# A nanobody against nitrogen regulatory protein P-II

Our target was nitrogen regulatory protein P-II, a signalling protein of nitrogen metabolism, from a member of the Terrabacteria group.

Target sequence: MKEVMCIIRLNKVNKTKEALAEAGFPSITCRKVLGRGKKSIDKAYAEAYVEAGEIPPSSYGENLSERGRLIPKRFITLVVKDDEVKTVVDAVISVNSTGTPGDGKIFILPVDEVYRVRDGQSGESAI

The site spanned two helical stretches of the target, K12 to A23 and T87 to V95, and the loop beginning at S97.

Starting nanobody: QVQLVESGGGLVQAGDSLRLSCAASGRTRGTFALGWFRQALGKEREFVAVINKFTPDTYYTDSVKGRFTISRDNAKNTVYLQMNSLKPEDTAVYYCARGGVFRPGRVTRPEEYDYWGQGTQVTVSS

Folding the sequences together gives this model.
Amino acid sequence: MKEVMCIIRLNKVNKTKEALAEAGFPSITCRKVLGRGKKSIDKAYAEAYVEAGEIPPSSYGENLSERGRLIPKRFITLVVKDDEVKTVVDAVISVNSTGTPGDGKIFILPVDEVYRVRDGQSGESAI
Amino acid sequence: QVQLVESGGGLVQAGDSLRLSCAASGRTRGTFALGWFRQALGKEREFVAVINKFTPDTYYTDSVKGRFTISRDNAKNTVYLQMNSLKPEDTAVYYCARGGVFRPGRVTRPEEYDYWGQGTQVTVSS
């Protein structure tokens, strides 16, 4: 089993979830993160929120003055079988790749054990 | 199993238009690049166009840019190729194909596609 961890643009999250669901992976975890990008921090920060249709946090100016390089991203993670990793990676790349800096990254991590909390079952049948 | 079936080919005059369709039967899970290729008599199969399954992104070979338009209808599981201003050099068997990954701004090779149709003949007379 593998965990597939994706850091992607705010405006690509909905299409990425759609592509993963179509490929047979509707169960994902998604959360907000801050990440360092290669674009100008001021422009990239504003564009990320505008592209996602979100209002920038009132404190983002403090983040800029303190670190100067963090921008908002989305973190998507799911656990899959070893033979499913390629399909998930292909889905994420197909939706998110523009050929420009800031398209994101995918990390593949081993998962030793999975337990389903509902009934305590373990292994691939647990998810 | 995915089965791809092309339709809409035929014999036309130079300057005419044709619309090819490619319907997929069965599930297309794990295919994110939807493409058209063609093979003229005595030549290698060549890339024509590709569309992303989930975004509006497309890419075309140089010889068809501005004349051909690829599109899709995901609800019907169908891909289209609108071919305008046809030329005799467009004469070929046209194949639809589906592959695992879309990559922006590049010609894709036949080896990147997992599913192929049987082909439909397009003949353009002068």

Numbering ran sequentially along each chain, without an antibody scheme. Every structure and binding outcome here was computed, and none was backed by experiment. In each round, a script chose replacements and applied them to the running best.

## Round 1: G30Y + P104V

We began with binder G30 in CDR1, which grazed target A23 and T87, and P104 in CDR3, which rested on target S97 and T98. Given G30Y + P104V, the model expected improved binding, and both were carried forward.

Binder Y30 packed against target T87, and binder F54 gained target V95. V104 kept proline's contacts, reached target G99 and made a backbone hydrogen bond to target S97. Proline lacks a backbone NH, which may explain the new bond, but either replacement could have helped.

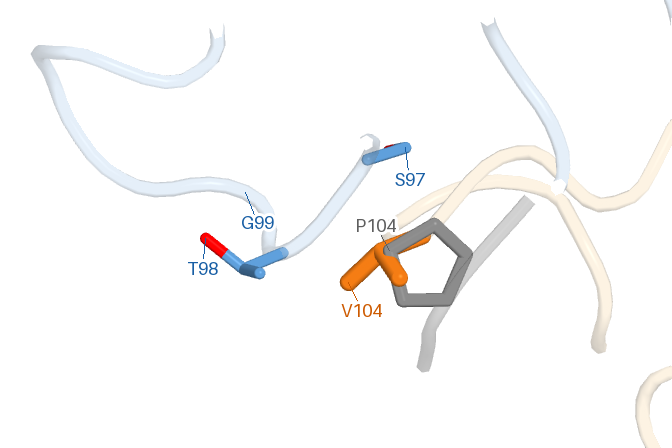
P104V beside target S97, T98 and G99, with the old side chain gray, the new one orange and target residues blue. In every panel, a dashed line is a polar contact in that particular model; some don't hold up in repeat predictions, and the text doesn't count them.

## Round 2: R29V + F32L

In CDR1, R29 brushed target E22, A23 and G24, while F32 lay against target D90, A91 and S94. The binder with R29V + F32L was predicted to underperform the running best.

V29 made no lasting contact, L32 lost target D90, and binder Y30 moved from target T87 toward A19, E22 and A23. The smaller side chains may have let CDR1 shift unfavorably.

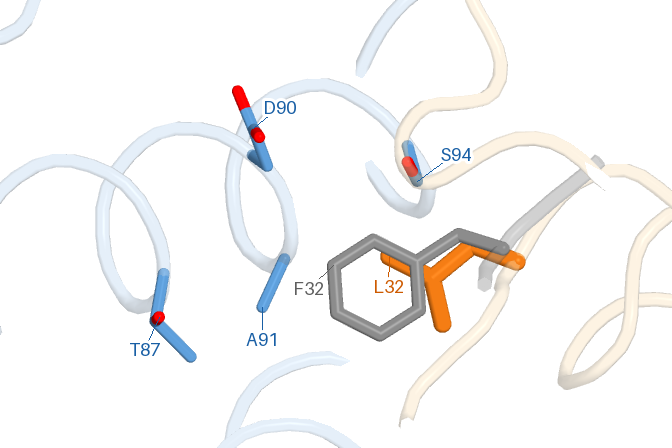
F32L with target T87, D90, A91 and S94.

## Round 3: N52R + V104T

Binder N52 in CDR2 hydrogen-bonded to the backbone of target S94, and V104 held the target's loop. With N52R + V104T introduced, predicted affinity fell sharply.

The binder could not be placed reliably. Arginine may have been too long for asparagine's bond, though threonine also made the loop contact more polar.

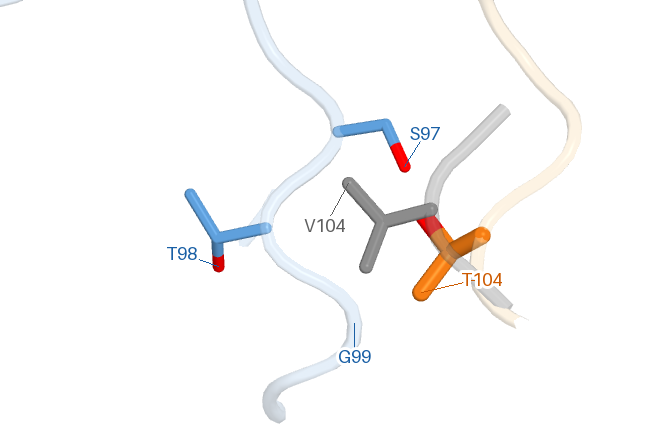
V104T laid onto the earlier pose, with target S97, T98 and G99.

## Round 4: F32Y + R103L

Binder F32 sat on target D90, A91 and S94, while R103 in CDR3 skimmed target I93 and S97. Given F32Y + R103L, the model expected better binding, and this became the running best.

Y32 contacted target A91 and S94, and L103 settled against target I93, plausibly a good hydrophobic match. Binder Y30 gained target A23, while binder K53 and F54 recovered their starting contacts with target E22 and E18. The credit could not be divided.

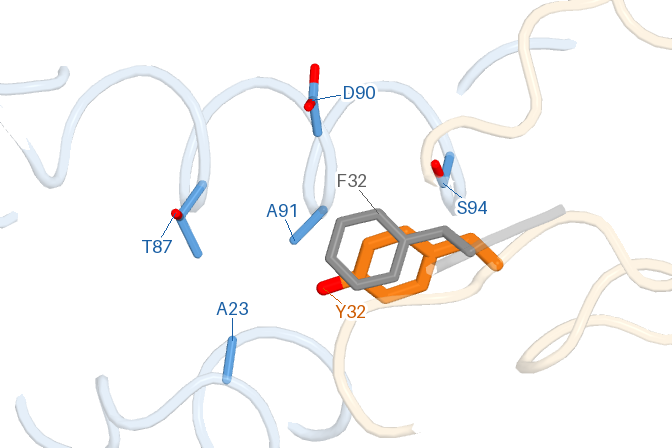
F32Y with target A23, T87, D90, A91 and S94.

## Round 5: N52D + F102Y

Both binder residues hydrogen-bonded to target S94, with F102, in CDR3, using its backbone and also packing there. The binder with N52D + F102Y was predicted to trail the running best badly.

No dependable pose emerged. Aspartate cannot donate a side-chain hydrogen bond as asparagine can, and tyrosine's hydroxyl may have lacked room.

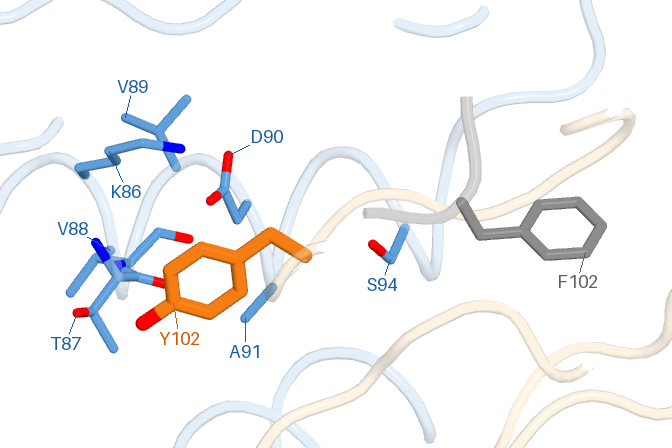
F102Y laid onto the earlier pose, with target K86 through A91 and S94.

## Round 6: F54I + Y59P

In CDR2, F54 covered target E18, A19, E22 and V95, its backbone bonding to target K15. Binder Y59 only grazed target T98. With F54I + Y59P introduced, computed affinity dropped steeply.

The binder's placement became uncertain. Branched isoleucine may have fitted poorly, or proline may have distorted the backbone.

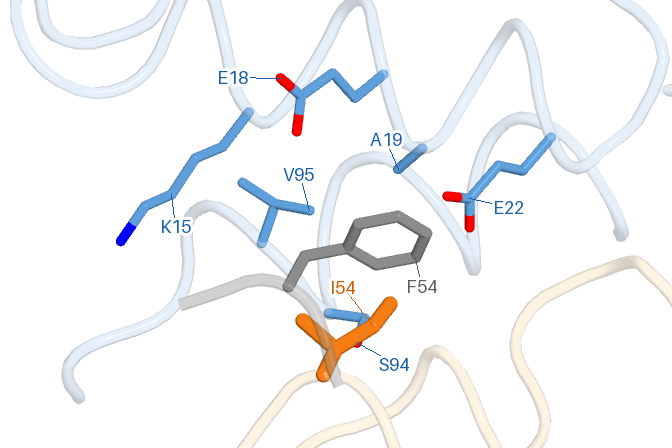
F54I with target K15, E18, A19, E22, S94 and V95.

## Round 7: F54N + F102I

Binder F54 bridged the two target helices, and F102 leaned on target S94. Given F54N + F102I, the model expected greatly diminished binding.

There were no trustworthy contacts to inspect. Removing two aromatic rings, one for a small polar group, probably cost substantial packing.

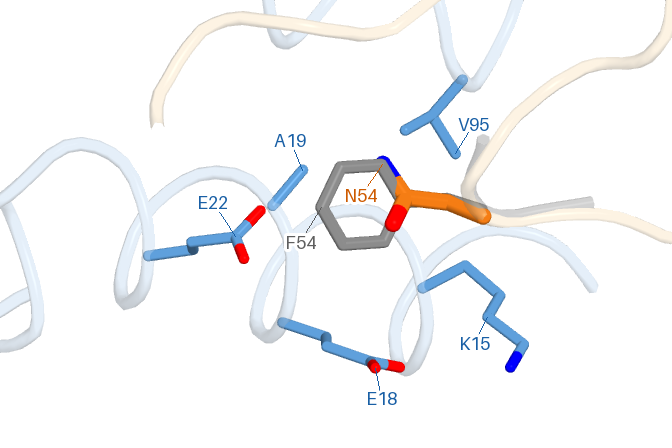
F54N laid onto the earlier pose, with target K15, E18, A19, E22 and V95.

## Round 8: R29W + F54G

Binder R29 now rested on target E22, which binder F54 also touched. The binder with R29W + F54G fell far short of the running best in predicted binding.

No convincing complex formed. Glycine presumably left the space between the helices empty, while tryptophan's part remained unclear.

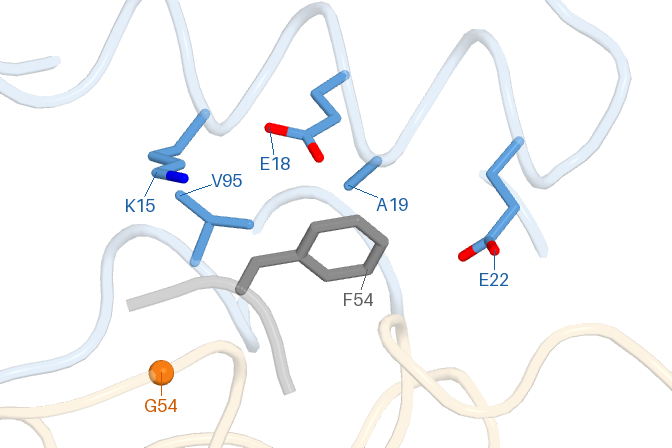
F54G laid onto the earlier pose, with target K15, E18, A19, E22 and V95.

## Round 9: Y30A + V101T

Binder Y30 spanned target A23 and T87, and V101 in CDR3 touched target D90 and I93. With Y30A + V101T introduced, modelled affinity fell.

A30 merely brushed target E22. T101 kept target I93 and hydrogen-bonded to target D90. Notice that a new hydrogen bond was not enough, perhaps because the lost tyrosine packing outweighed it.

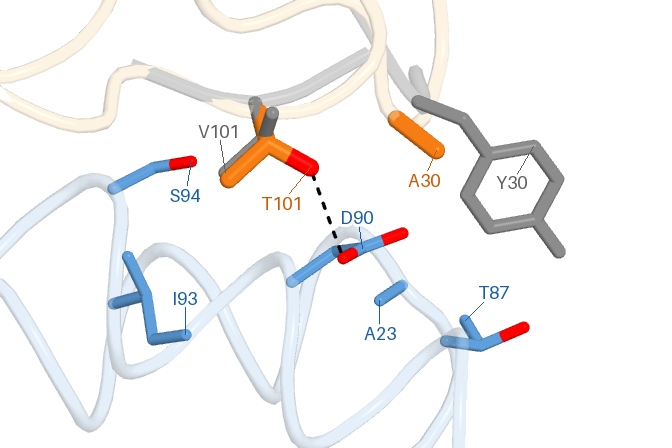
Y30A + V101T with target A23, T87, D90, I93 and S94.

## Round 10: N52D + F102S

Here again were the binder's two hydrogen-bonding partners for target S94. Given N52D + F102S, the model expected much weaker binding.

The pose was unresolved. Serine offered little packing surface, but N52D was shared with round 5 and could have accounted for both results.

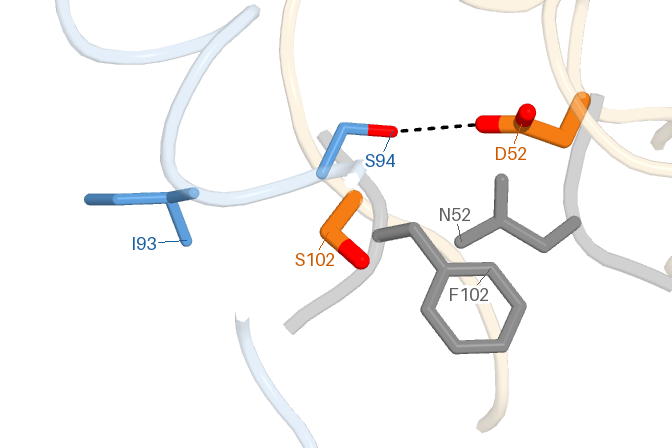
N52D + F102S with target I93 and S94.

## Round 11: Y32V + N52L

Binder Y32 lay on target A91 and S94, and N52 bonded to that serine's backbone. The binder with Y32V + N52L was predicted to underperform the running best by a wide margin.

No reliable arrangement appeared. Leucine is near asparagine in size but lacks its amide, so a lost bond was one plausible cause, and the missing tyrosine ring another.

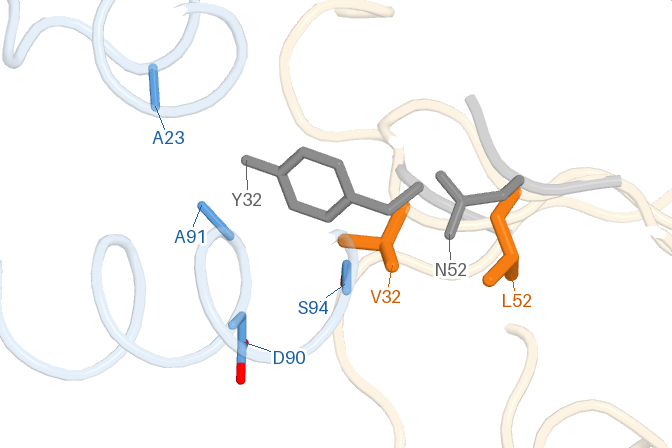
Y32V + N52L laid onto the earlier pose, with target A23, D90, A91 and S94.

## Round 12: F54K + F102N

Binder F54 touched target E18 and E22 as well as A19 and V95, while F102 held target S94. With F54K + F102N introduced, predicted affinity plunged.

The model found no secure pose. Despite the nearby glutamates, lysine's charge may have suited the nonpolar patch poorly, and asparagine removed another ring.

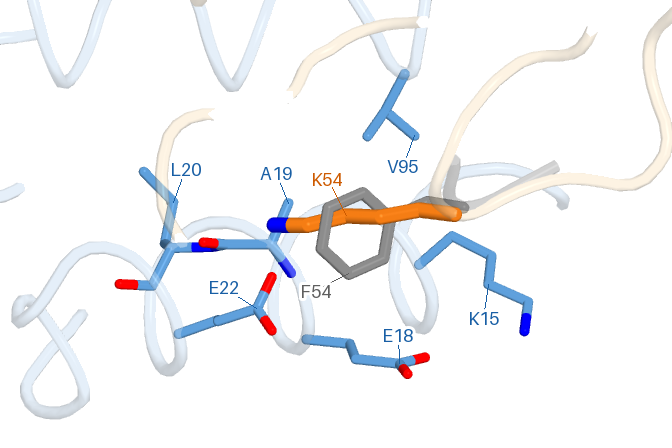
F54K laid onto the earlier pose, with target K15, E18, A19, L20, E22 and V95.

## Round 13: Y59M + F102I

Binder Y59 hardly reached target T98, whereas F102 both packed and bonded at target S94. Given Y59M + F102I, the model expected severely diminished binding.

Placement was again uncertain. F102I seemed the likelier cause, though Y59 might have supported the binder's own fold.

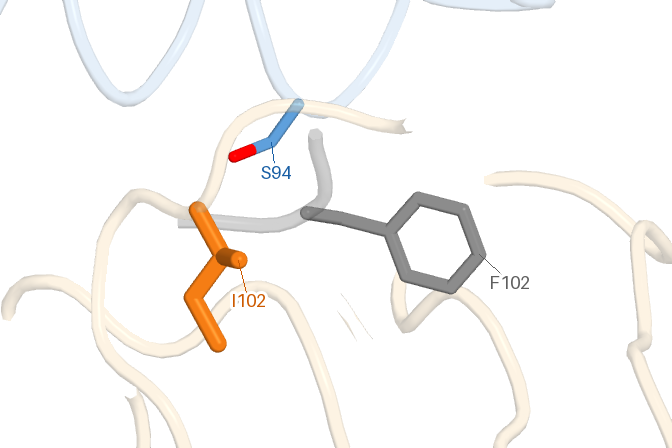
F102I laid onto the earlier pose, with target S94.

## Round 14: K53A + Y59H

In CDR2, K53 formed a salt bridge with target E22, and Y59 skimmed target T98. The binder with K53A + Y59H was computed to bind far more weakly than the running best.

Neither new residue held a contact. Binder D57 also lost its salt bridge to target K12, and V104 its packing on target S97. Losing two charge pairs probably mattered.

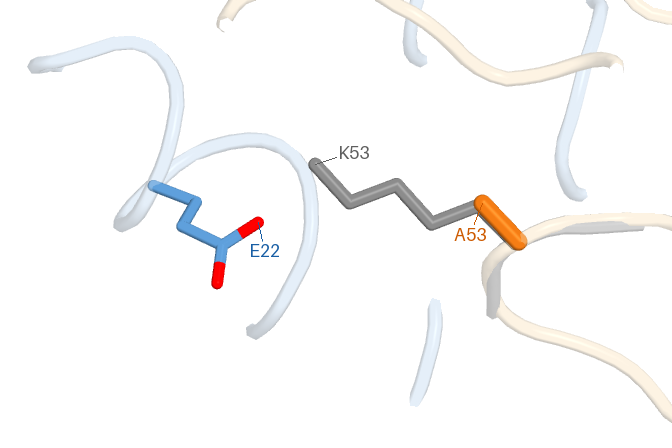
K53A with target E22.

## Round 15: Y30F + V104E

Binder Y30 touched target A23 and T87, and V104 lay along target S97 to G99. With Y30F + V104E introduced, expected affinity declined.

F30 kept both contacts, but E104 let go of the loop, pointing to glutamate as the likely cause. Binder V101 also lost target I93, and binder R106 approached the like-charged target K86.

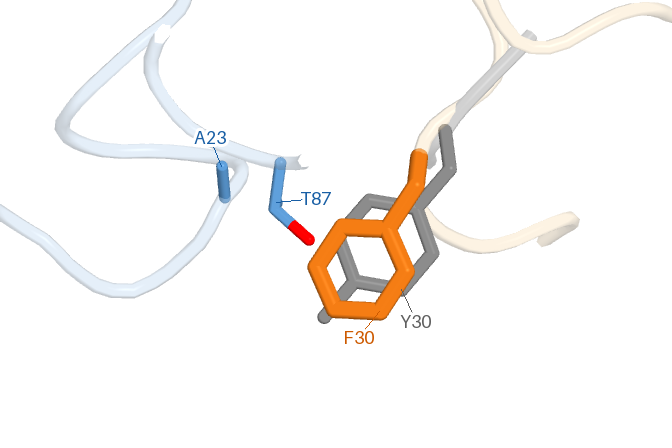
Y30F with target A23 and T87.

## Round 16: F54M + E111G

Binder F54 sat across both target helices, while E111 in CDR3 had no stable target contact. Given F54M + E111G, the model expected improved binding, and both were carried forward.

M54 kept the backbone bond to target K15 and the packing on target E18, A19 and V95, though not E22. The bridge from binder D57 to target K12 disappeared. Flexible, nonpolar methionine apparently fitted, but these contacts did not explain the gain.

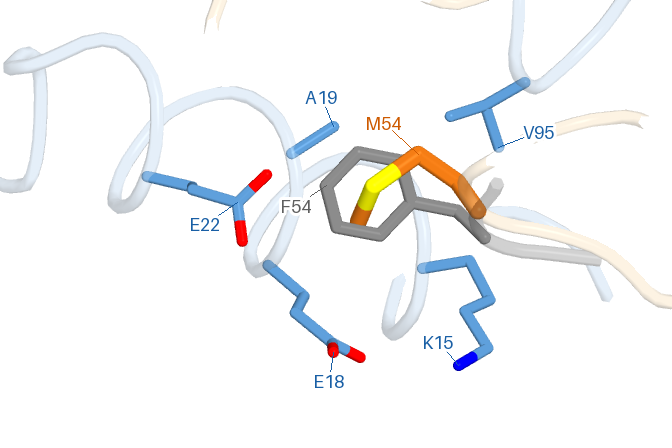
F54M with target K15, E18, A19, E22 and V95.

## Round 17: Y30E + L103R

Binder Y30 rested on target A23 and T87, and L103 on target I93. The binder with Y30E + L103R was predicted to underperform the running best.

E30 kept only target T87, while R103 still touched target I93. Charged groups probably suited these largely nonpolar contacts less well.

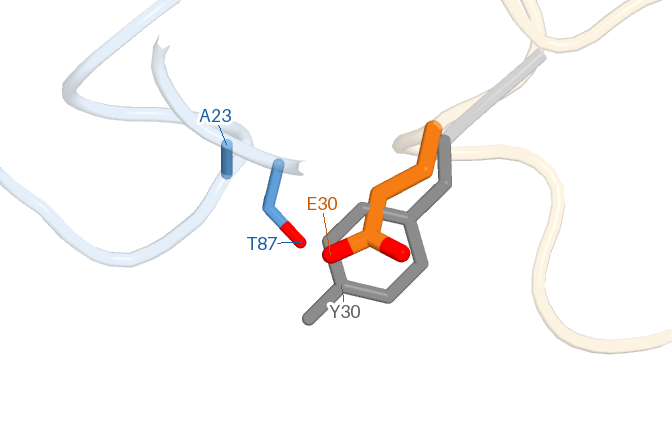
Y30E with target A23 and T87.

## What this target wanted

The overall best came from round 16 and carried G30Y + F32Y + F54M + R103L + P104V + E111G. Its predicted binding was far better than the starting nanobody's, with moderate confidence in the interface.

Final sequence: QVQLVESGGGLVQAGDSLRLSCAASGRTRYTYALGWFRQALGKEREFVAVINKMTPDTYYTDSVKGRFTISRDNAKNTVYLQMNSLKPEDTAVYYCARGGVFLVGRVTRPGEYDYWGQGTQVTVSS

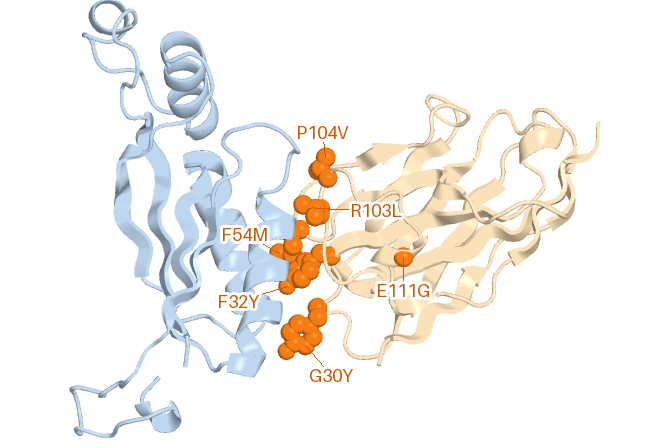
The final complex, with the target pale blue, the binder pale orange and side chains differing from the start as orange spheres.

The predictions favored keeping binder N52 and F102 at target S94, and positive K53 opposite target E22. Binder position 54 suited methionine or phenylalanine across target A19 and V95. Around that core, they favored aromatic rings at binder positions 30 and 32, nonpolar V101 and L103 on target I93, and V104 bonding through its backbone to the target's loop.

Because replacements always came in pairs, each preference remained an inference. With that caution, the predictions argued against replacing binder N52, K53 or F102, shrinking the CDR1 aromatics, or putting charge at binder positions 30, 54, 103 and 104.